Nanobody mutations against a DUF4242 domain-containing protein

The target was a bacterial DUF4242 domain-containing protein.

Target sequence: MNTYMIRRRSAWKTPQELEEAANRSKRVGNEEMPDQVRWIRSYVVEEEDGQLGTVCIYQATDPEAIREHAKRAGLQADEIIPVAETVVVREDPA

Starting nanobody, numbered sequentially along the chain: QVQLVESGGGLVQPGRSLRLSCAASGYTISLHFAAWYRQAPGKQRELVASISGSGRTYYADSVKGRFTISRDNGKNTVYLQMNSLKPEDTAVYYCNVMLPGYWGQGTQVTVSS

Computed backbone of the complex, before any changes:
């Protein structure tokens, strides 16, 4: 599997909408598509318009697996970018 | 082991105030969305307030202007200041870290004459 970055811009108005979407995303990835996608990490970002977006890191067999996961989970998937390299200077804060 | 411990609940008369606290361990609460939920008997659990890692706050319409969510990063603690309490605010209040979904055990708030 390869690593991809998925940018979801201004997709949620409230933290509750985001939580519901995250729960669907986790269920689809873990229960329906475990051999095709693996959710690694996300950063939730505050967009300029006051909405919430994400920068997500997934492993997947190909971008089409990411699109299928997004379709089942009700997520945007317009920006899927292959990750060329991972540089870890420090681990995320615990 | 992540733990969230709520405190500050109790029985109060309408119009009074309470301050709930949620102390976190094993998790740096200030880096993430933290929230207060409540569940009244026979009702679905509902979001009351949340605070983002940057300090931006969100409130349910039913509590806007009466409740304030805040946090103390030095104590790894989230607060809910509840003013002008009404009988309709009677519920078990839960502290939550919204993603990945850690929950406290809850603290009872009862507002009655």
């Amino acid at each position: 599997m390869n690593t991809y970055m998925i940018r979801r811009r201004s997709a949620w108005k409230t933290p509750q909408e985001l939580e519901e979407a995250a729960n669907r995303s986790k269920r689809v990835g873990n229960e329906e598509m475990p051999d095709q996608v693996r959710w690694i990490r996300s950063y939730v970002v505050e967009e300029e318009d006051g909405q919430l977006g994400t920068v997500c890191i997934y492993q997947a067999t190909d971008p089409e697996a990411i699109r299928e996961h997004a379709k089942r989970a009700g997520l945007q998937a317009d920006e899927i970018i292959p990750v060329a390299e991972t540089v870890v200077v420090r681990e995320d804060p615990a | 082991q992540v733990q969230l411990v709520e405190s500050g609940g109790g029985l109060v008369q309408p119009g009074r105030s309470l301050r709930l606290s949620c102390a976190a361990s094993g998790y740096t609460i200030s880096l993430h969305f933290a929230a207060w939920y409540r569940q009244a008997p026979g009702k679905q659990r509902e979001l009351v307030a949340s605070i983002s890692g940057s300090g931006r706050t969100y409130y349910a319409d039913s509590v806007k202007g009466r409740f304030t969510i805040s946090r103390d990063n030095g104590k790894n603690t989230v607060y809910l200041q509840m003013n002008s309490l009404k009988p309709e605010d009677t519920a078990v209040y839960y502290c939550n870290v919204m993603l990945p979904g850690y929950w406290g055990q809850g603290t009872q708030v009862t507002v009655s004459s």

All structures and outcomes here were computed from models of the binding interface, not measured.

1. The first candidate had alanine in place of the binder's Tyr58, a CDR2 residue resting on the target's Pro15. In the prediction, this appeared neutral, so the starting design remained the template, the best so far. Ala58 made no lasting contact, and the framework's Tyr37 and Leu47 lost the target's Glu19 and Gln16. The tyrosine apparently contributed little.

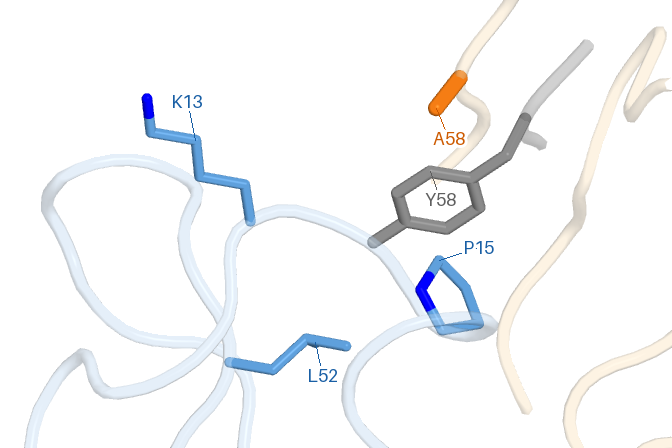
Alanine in place of Tyr58 near the target's Lys13, Pro15 and Leu52, with the old side chain gray, the new one orange and target residues blue. Dashes in these pictures mark polar contacts in a single prediction; only those that persist from model to model count as bonds in the text.

2. Histidine went in place of CDR1's Phe33, which lay against the target's Pro15 and Leu52. This candidate was impaired in predicted binding relative to the template. It could not be placed reliably, leaving no contacts to read, but a polar ring probably suited those hydrophobic neighbors poorly.

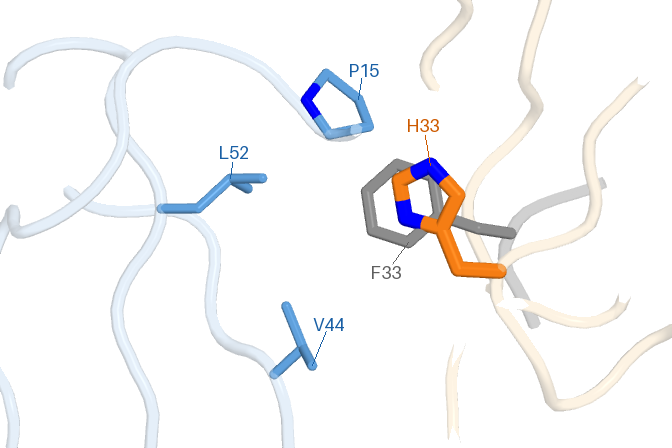
Histidine in place of Phe33, with the target's Pro15, Val44 and Leu52.

3. Phenylalanine went in place of CDR3's Leu99, which touched the target's helical Leu18 and Glu19. Per the model, this probably boosted affinity, and the candidate became the template. Phe99 met the same residues, so the likely gain was a broader nonpolar surface against the helix.

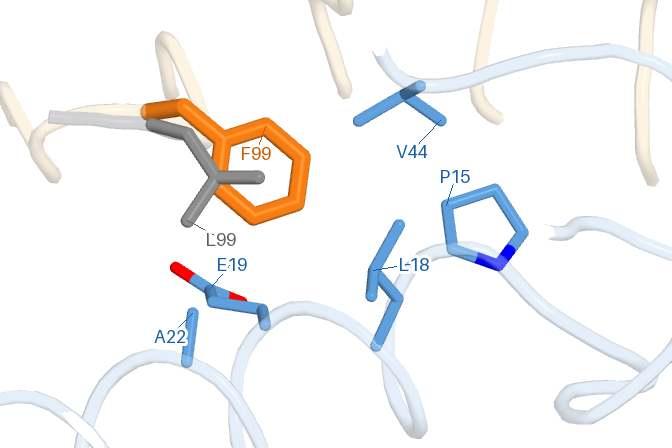
Phenylalanine in place of Leu99, with the target's Pro15, Leu18, Glu19, Ala22 and Val44.

4. Valine in place of Phe33 changed the binder's contact with the target's Pro15 and Leu52. The mutation weakened predicted binding and was dropped. No trustworthy pose emerged. Since valine is nonpolar but short, this position seemed to need reach as well as hydrophobicity.

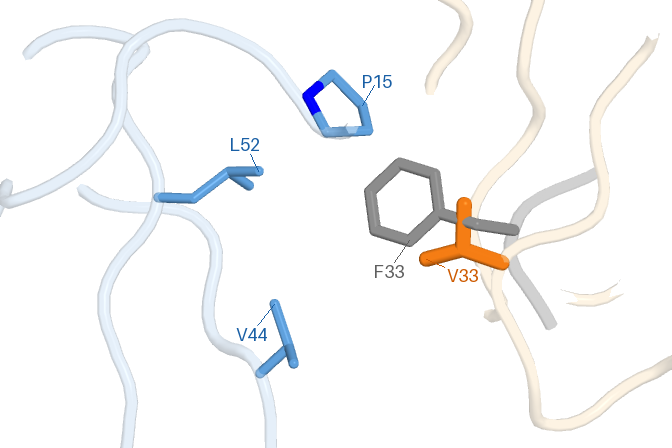
Valine in place of Phe33, with the target's Pro15, Val44 and Leu52.

5. Threonine went in place of CDR2's Ser50, which only grazed the target's Pro15. The model returned essentially unaltered binding, and the template stood. Thr50 settled against Pro15 and the binder's Phe33 reached the target's Val44, but the extra methyl group evidently added too little to matter here.

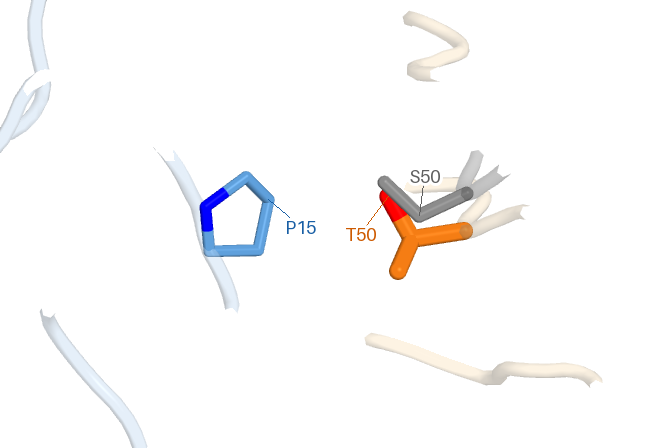
Threonine in place of Ser50, beside the target's Pro15.

6. Phenylalanine went in place of CDR1's Thr28, which in this template just brushed Ala94, the last residue of the target chain. Computationally, the mutation appeared neutral, and it was not kept. The ring did lie against Ala94, but a small terminal residue presumably offered little surface to bury.

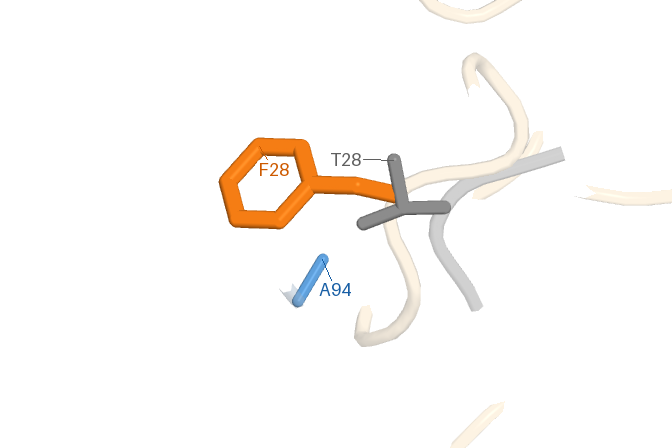
Phenylalanine in place of Thr28, beside the target's Ala94.

7. Arginine went in place of CDR2's Ser52, which hydrogen-bonded to the target's Glu46. Carrying it, the binder was expected to bind less well than the template. The model found no dependable arrangement. Although arginine can pair with glutamate, it may have been too long for a gap that serine already bridged.

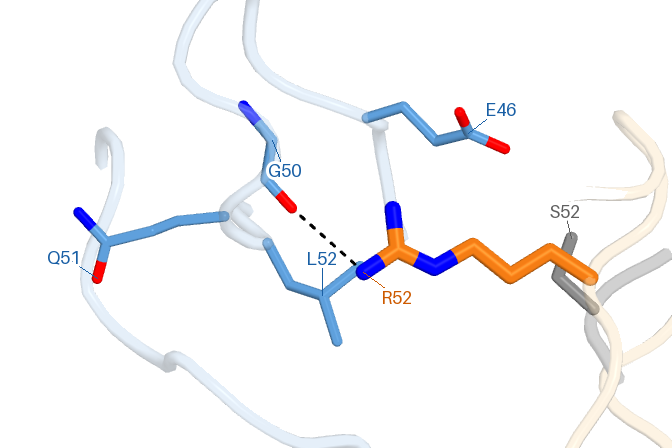
Arginine in place of Ser52, with the target's Glu46, Gly50, Gln51 and Leu52.

8. Asparagine went in place of the binder's Phe99, which covered the target's Leu18 and Glu19. According to the model, this probably lowered affinity, so Phe99 stayed. The binding mode was uncertain, but a small polar amide would plausibly give up the hydrophobic contact that both leucine and phenylalanine supplied.

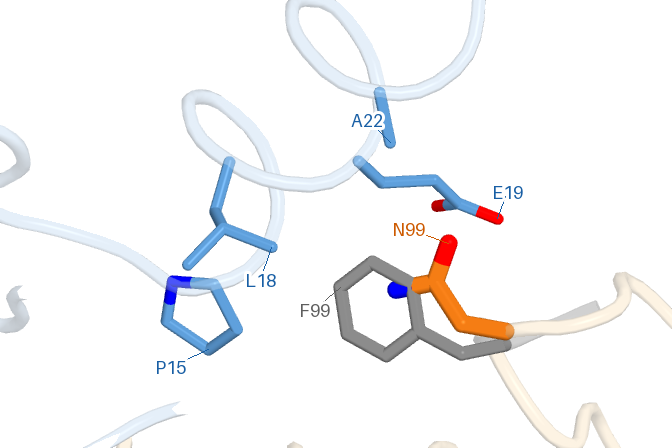
Asparagine in place of Phe99, with the target's Pro15, Leu18, Glu19 and Ala22.

9. Tryptophan went in place of Tyr58, the binder residue resting on the target's Pro15. It greatly strengthened predicted binding and entered the template. Trp58 hydrogen-bonded to the target's Lys13 backbone and spread across Thr14, Pro15 and Leu52. Elsewhere, the binder's Phe33 reached Val44, Phe99 reached Ala22 and Ser50 bonded to Gln16, while Tyr37 lost its bond to Glu19. The larger ring, with its NH donor, probably anchored a site that tyrosine had underused.

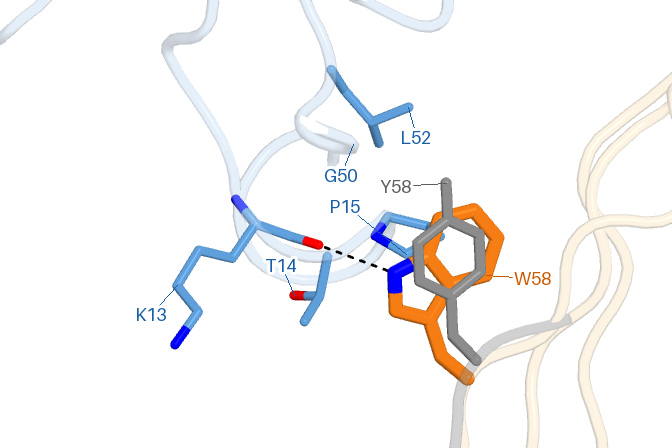
Tryptophan in place of Tyr58, with the target's Lys13, Thr14, Pro15, Gly50 and Leu52.

10. This candidate had threonine in place of Ser52, a partner of the target's Glu46, and tyrosine in place of Trp58, which spanned the target's Lys13 to Pro15 and Leu52. Modelled binding was severely impaired, and neither mutation was kept. Thr52 still bonded to Glu46, whereas Tyr58 lost Lys13 and Leu52, and the binder's Ser50, Arg56 and Phe99 also shed contacts. Removing tryptophan was the likelier cause, though threonine's share was not isolated.

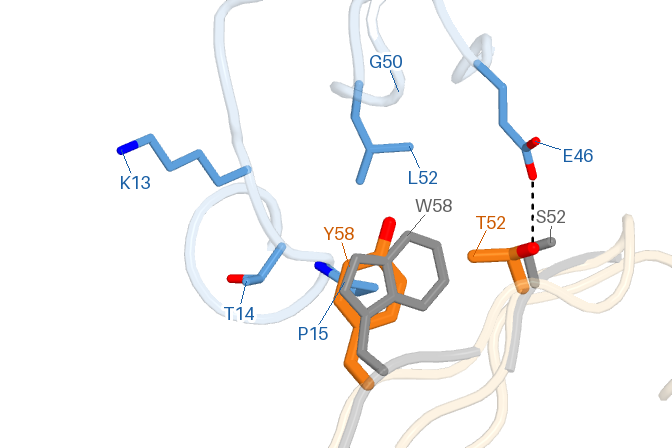
Tyrosine in place of Trp58 and threonine in place of Ser52, with the target's Lys13, Thr14, Pro15, Glu46, Gly50 and Leu52.

11. Arginine went in place of CDR3's Met98, which lay along the target's Pro15, Gln16 and Glu19. In the prediction, it appeared to compromise binding badly, and the template stood. Arg98 kept Pro15 and formed a salt bridge with Glu19, but left Gln16. The binder's Ser50 also lost Gln16, Arg56 lost Glu46 and Phe99 lost Ala22. The charge pair apparently could not repay the disturbed fit.

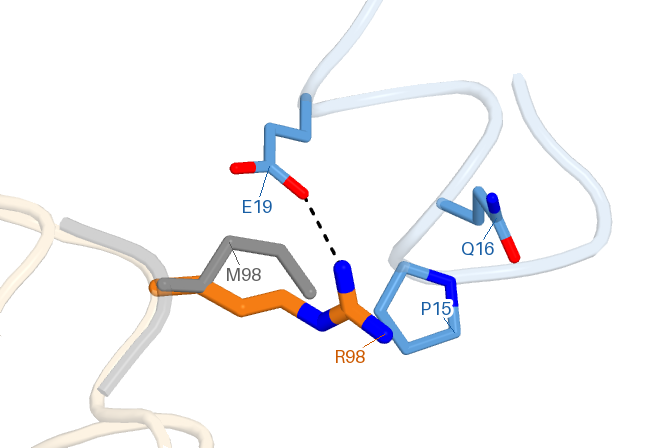
Arginine in place of Met98, with the target's Pro15, Gln16 and Glu19.

12. Tyrosine went in place of CDR1's Leu31, which touched the target's Pro93, together with asparagine in place of Met98, which lined the target's Pro15, Gln16 and Glu19. This binder's computed binding fell below the template's, and both mutations were dropped. Tyr31 retained Pro93, but Asn98 had no stable partner, and Ser50 traded its Gln16 bond for contact with Pro15. Losing methionine's nonpolar reach was a plausible cause, although the mutations were not separated.

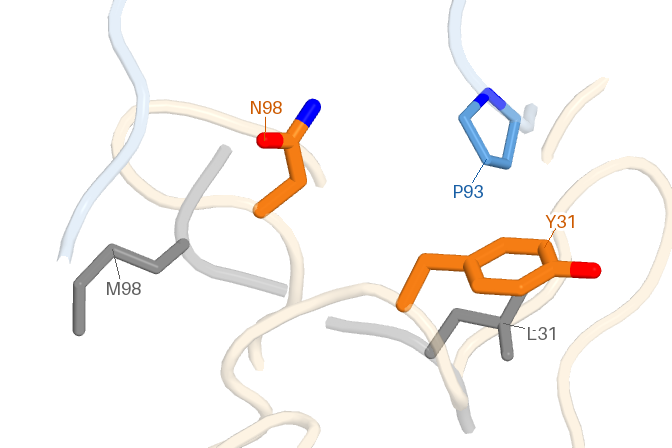
Asparagine in place of Met98 and tyrosine in place of Leu31, with the target's Pro93 and the old binder laid onto the new pose.

13. Glycine went in place of CDR2's Ser54, which hydrogen-bonded to the target's Glu46. Per the model, this probably did not alter affinity, and the template was retained. The bond disappeared, so it seemed dispensable, perhaps because the binder's Ser52 also engaged Glu46.

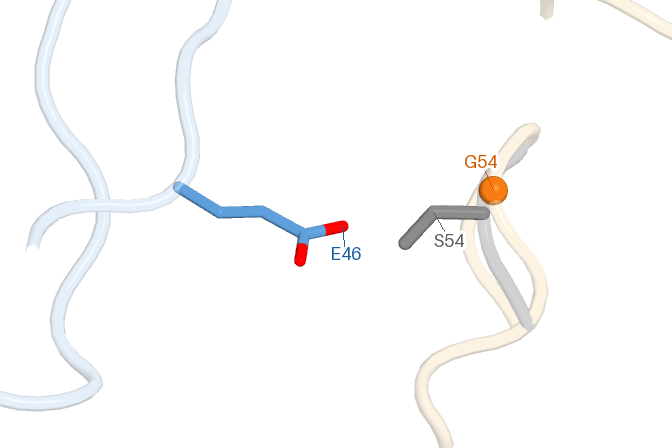
Glycine in place of Ser54, beside the target's Glu46.

14. Threonine went in place of Ser54, bonded to the target's Glu46, along with tyrosine in place of Trp58, which covered the target's Lys13 to Pro15 and Leu52. The pair weakened predicted binding and was discarded. Thr54 kept the bond and also leaned on Glu46, but Tyr58 held only Pro15, while the binder's Phe33 lost Val44 and both Ser50 and Met98 lost Gln16. This again suggested that tryptophan mattered, without isolating threonine's effect.

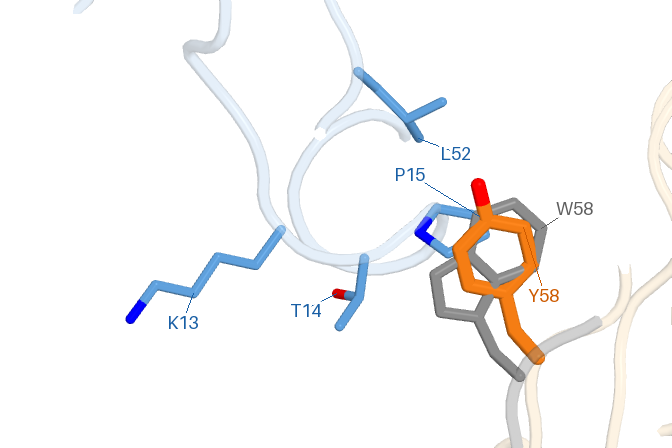
Tyrosine in place of Trp58, with the target's Lys13, Thr14, Pro15 and Leu52.

15. Phenylalanine went in place of Leu31, which touched the target's Pro93, and threonine in place of Ser50, now bonded to the target's Gln16. The model returned improved binding, and both mutations joined the template. Phe31 covered Pro93 and Ala94, and Thr50 added Pro15 while keeping Gln16, though the binder's Phe33 lost Leu52. Both plausibly buried more surface. Thr50 alone had been neutral, but on an earlier template, so neither could take sole credit.

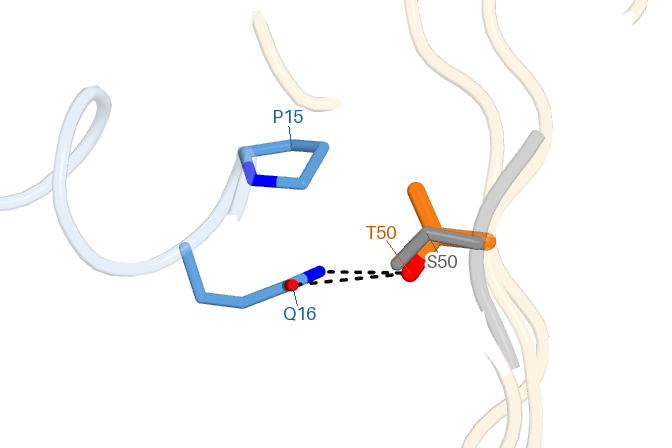
Threonine in place of Ser50, with the target's Pro15 and Gln16.

16. Leucine went in place of Phe33, which touched the target's Pro15 and Val44, and histidine in place of Phe99, which covered the target's Leu18, Glu19 and Ala22. Together they appeared to compromise predicted binding severely and were not kept. The binder shifted, with Leu33 scarcely reaching Val44 and His99 retaining only Glu19. Hydrogen bonds from Thr50 to Gln16 and from Trp58 to Lys13 vanished too. Weakening both hydrophobic anchors probably unseated the interface, though their separate shares were unknown.

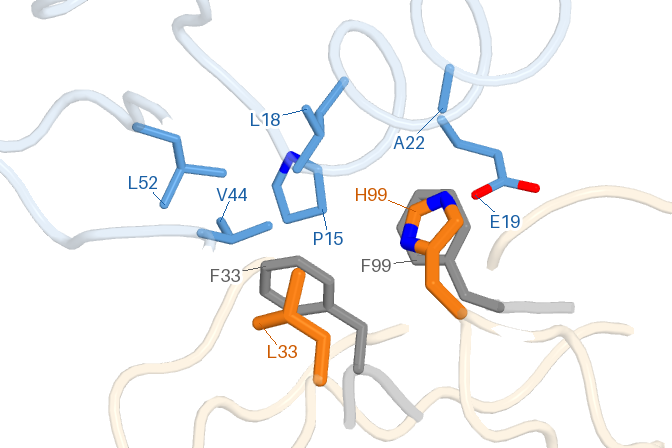
Histidine in place of Phe99 and leucine in place of Phe33, with the target's Pro15, Leu18, Glu19, Ala22, Val44 and Leu52.

The best design overall was candidate 15, carrying Phe31, Thr50, Trp58 and Phe99. It was predicted to bind far better than the starting nanobody, with moderate confidence in the modelled interface.

Final sequence: QVQLVESGGGLVQPGRSLRLSCAASGYTISFHFAAWYRQAPGKQRELVATISGSGRTWYADSVKGRFTISRDNGKNTVYLQMNSLKPEDTAVYYCNVMFPGYWGQGTQVTVSS

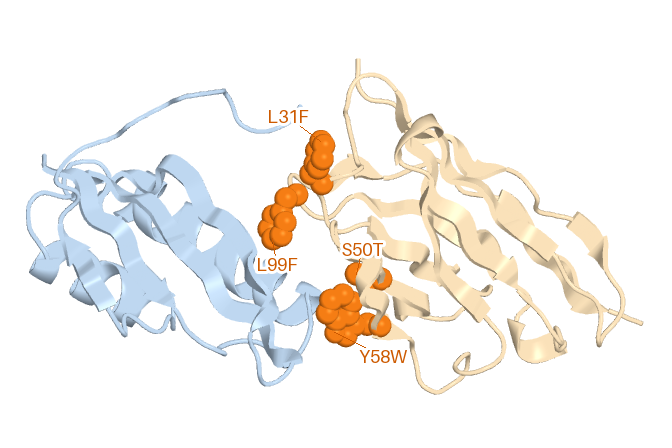
The final complex, with the target pale blue, the binder pale orange and side chains that differ from the start as orange spheres.

The predictions favored large, mostly nonpolar binder side chains around the target's Pro15 and its helix: Trp58 over Thr14, Pro15 and Leu52 with a bond to the Lys13 backbone, Phe33 against Pro15 and Val44, Met98 along Pro15, Gln16 and Glu19, and Phe99 over Leu18, Glu19 and Ala22. They also favored Phe31 at the target's Pro93 and Ala94 combined with Thr50 at Gln16, and a small hydroxyl-bearing residue at binder position 52 facing Glu46. Positions 28 and 54 looked more forgiving. They disfavored smaller or polar replacements at 33 and 99, a return to tyrosine at 58, and arginine at 52 or 98, even with a target glutamate within reach.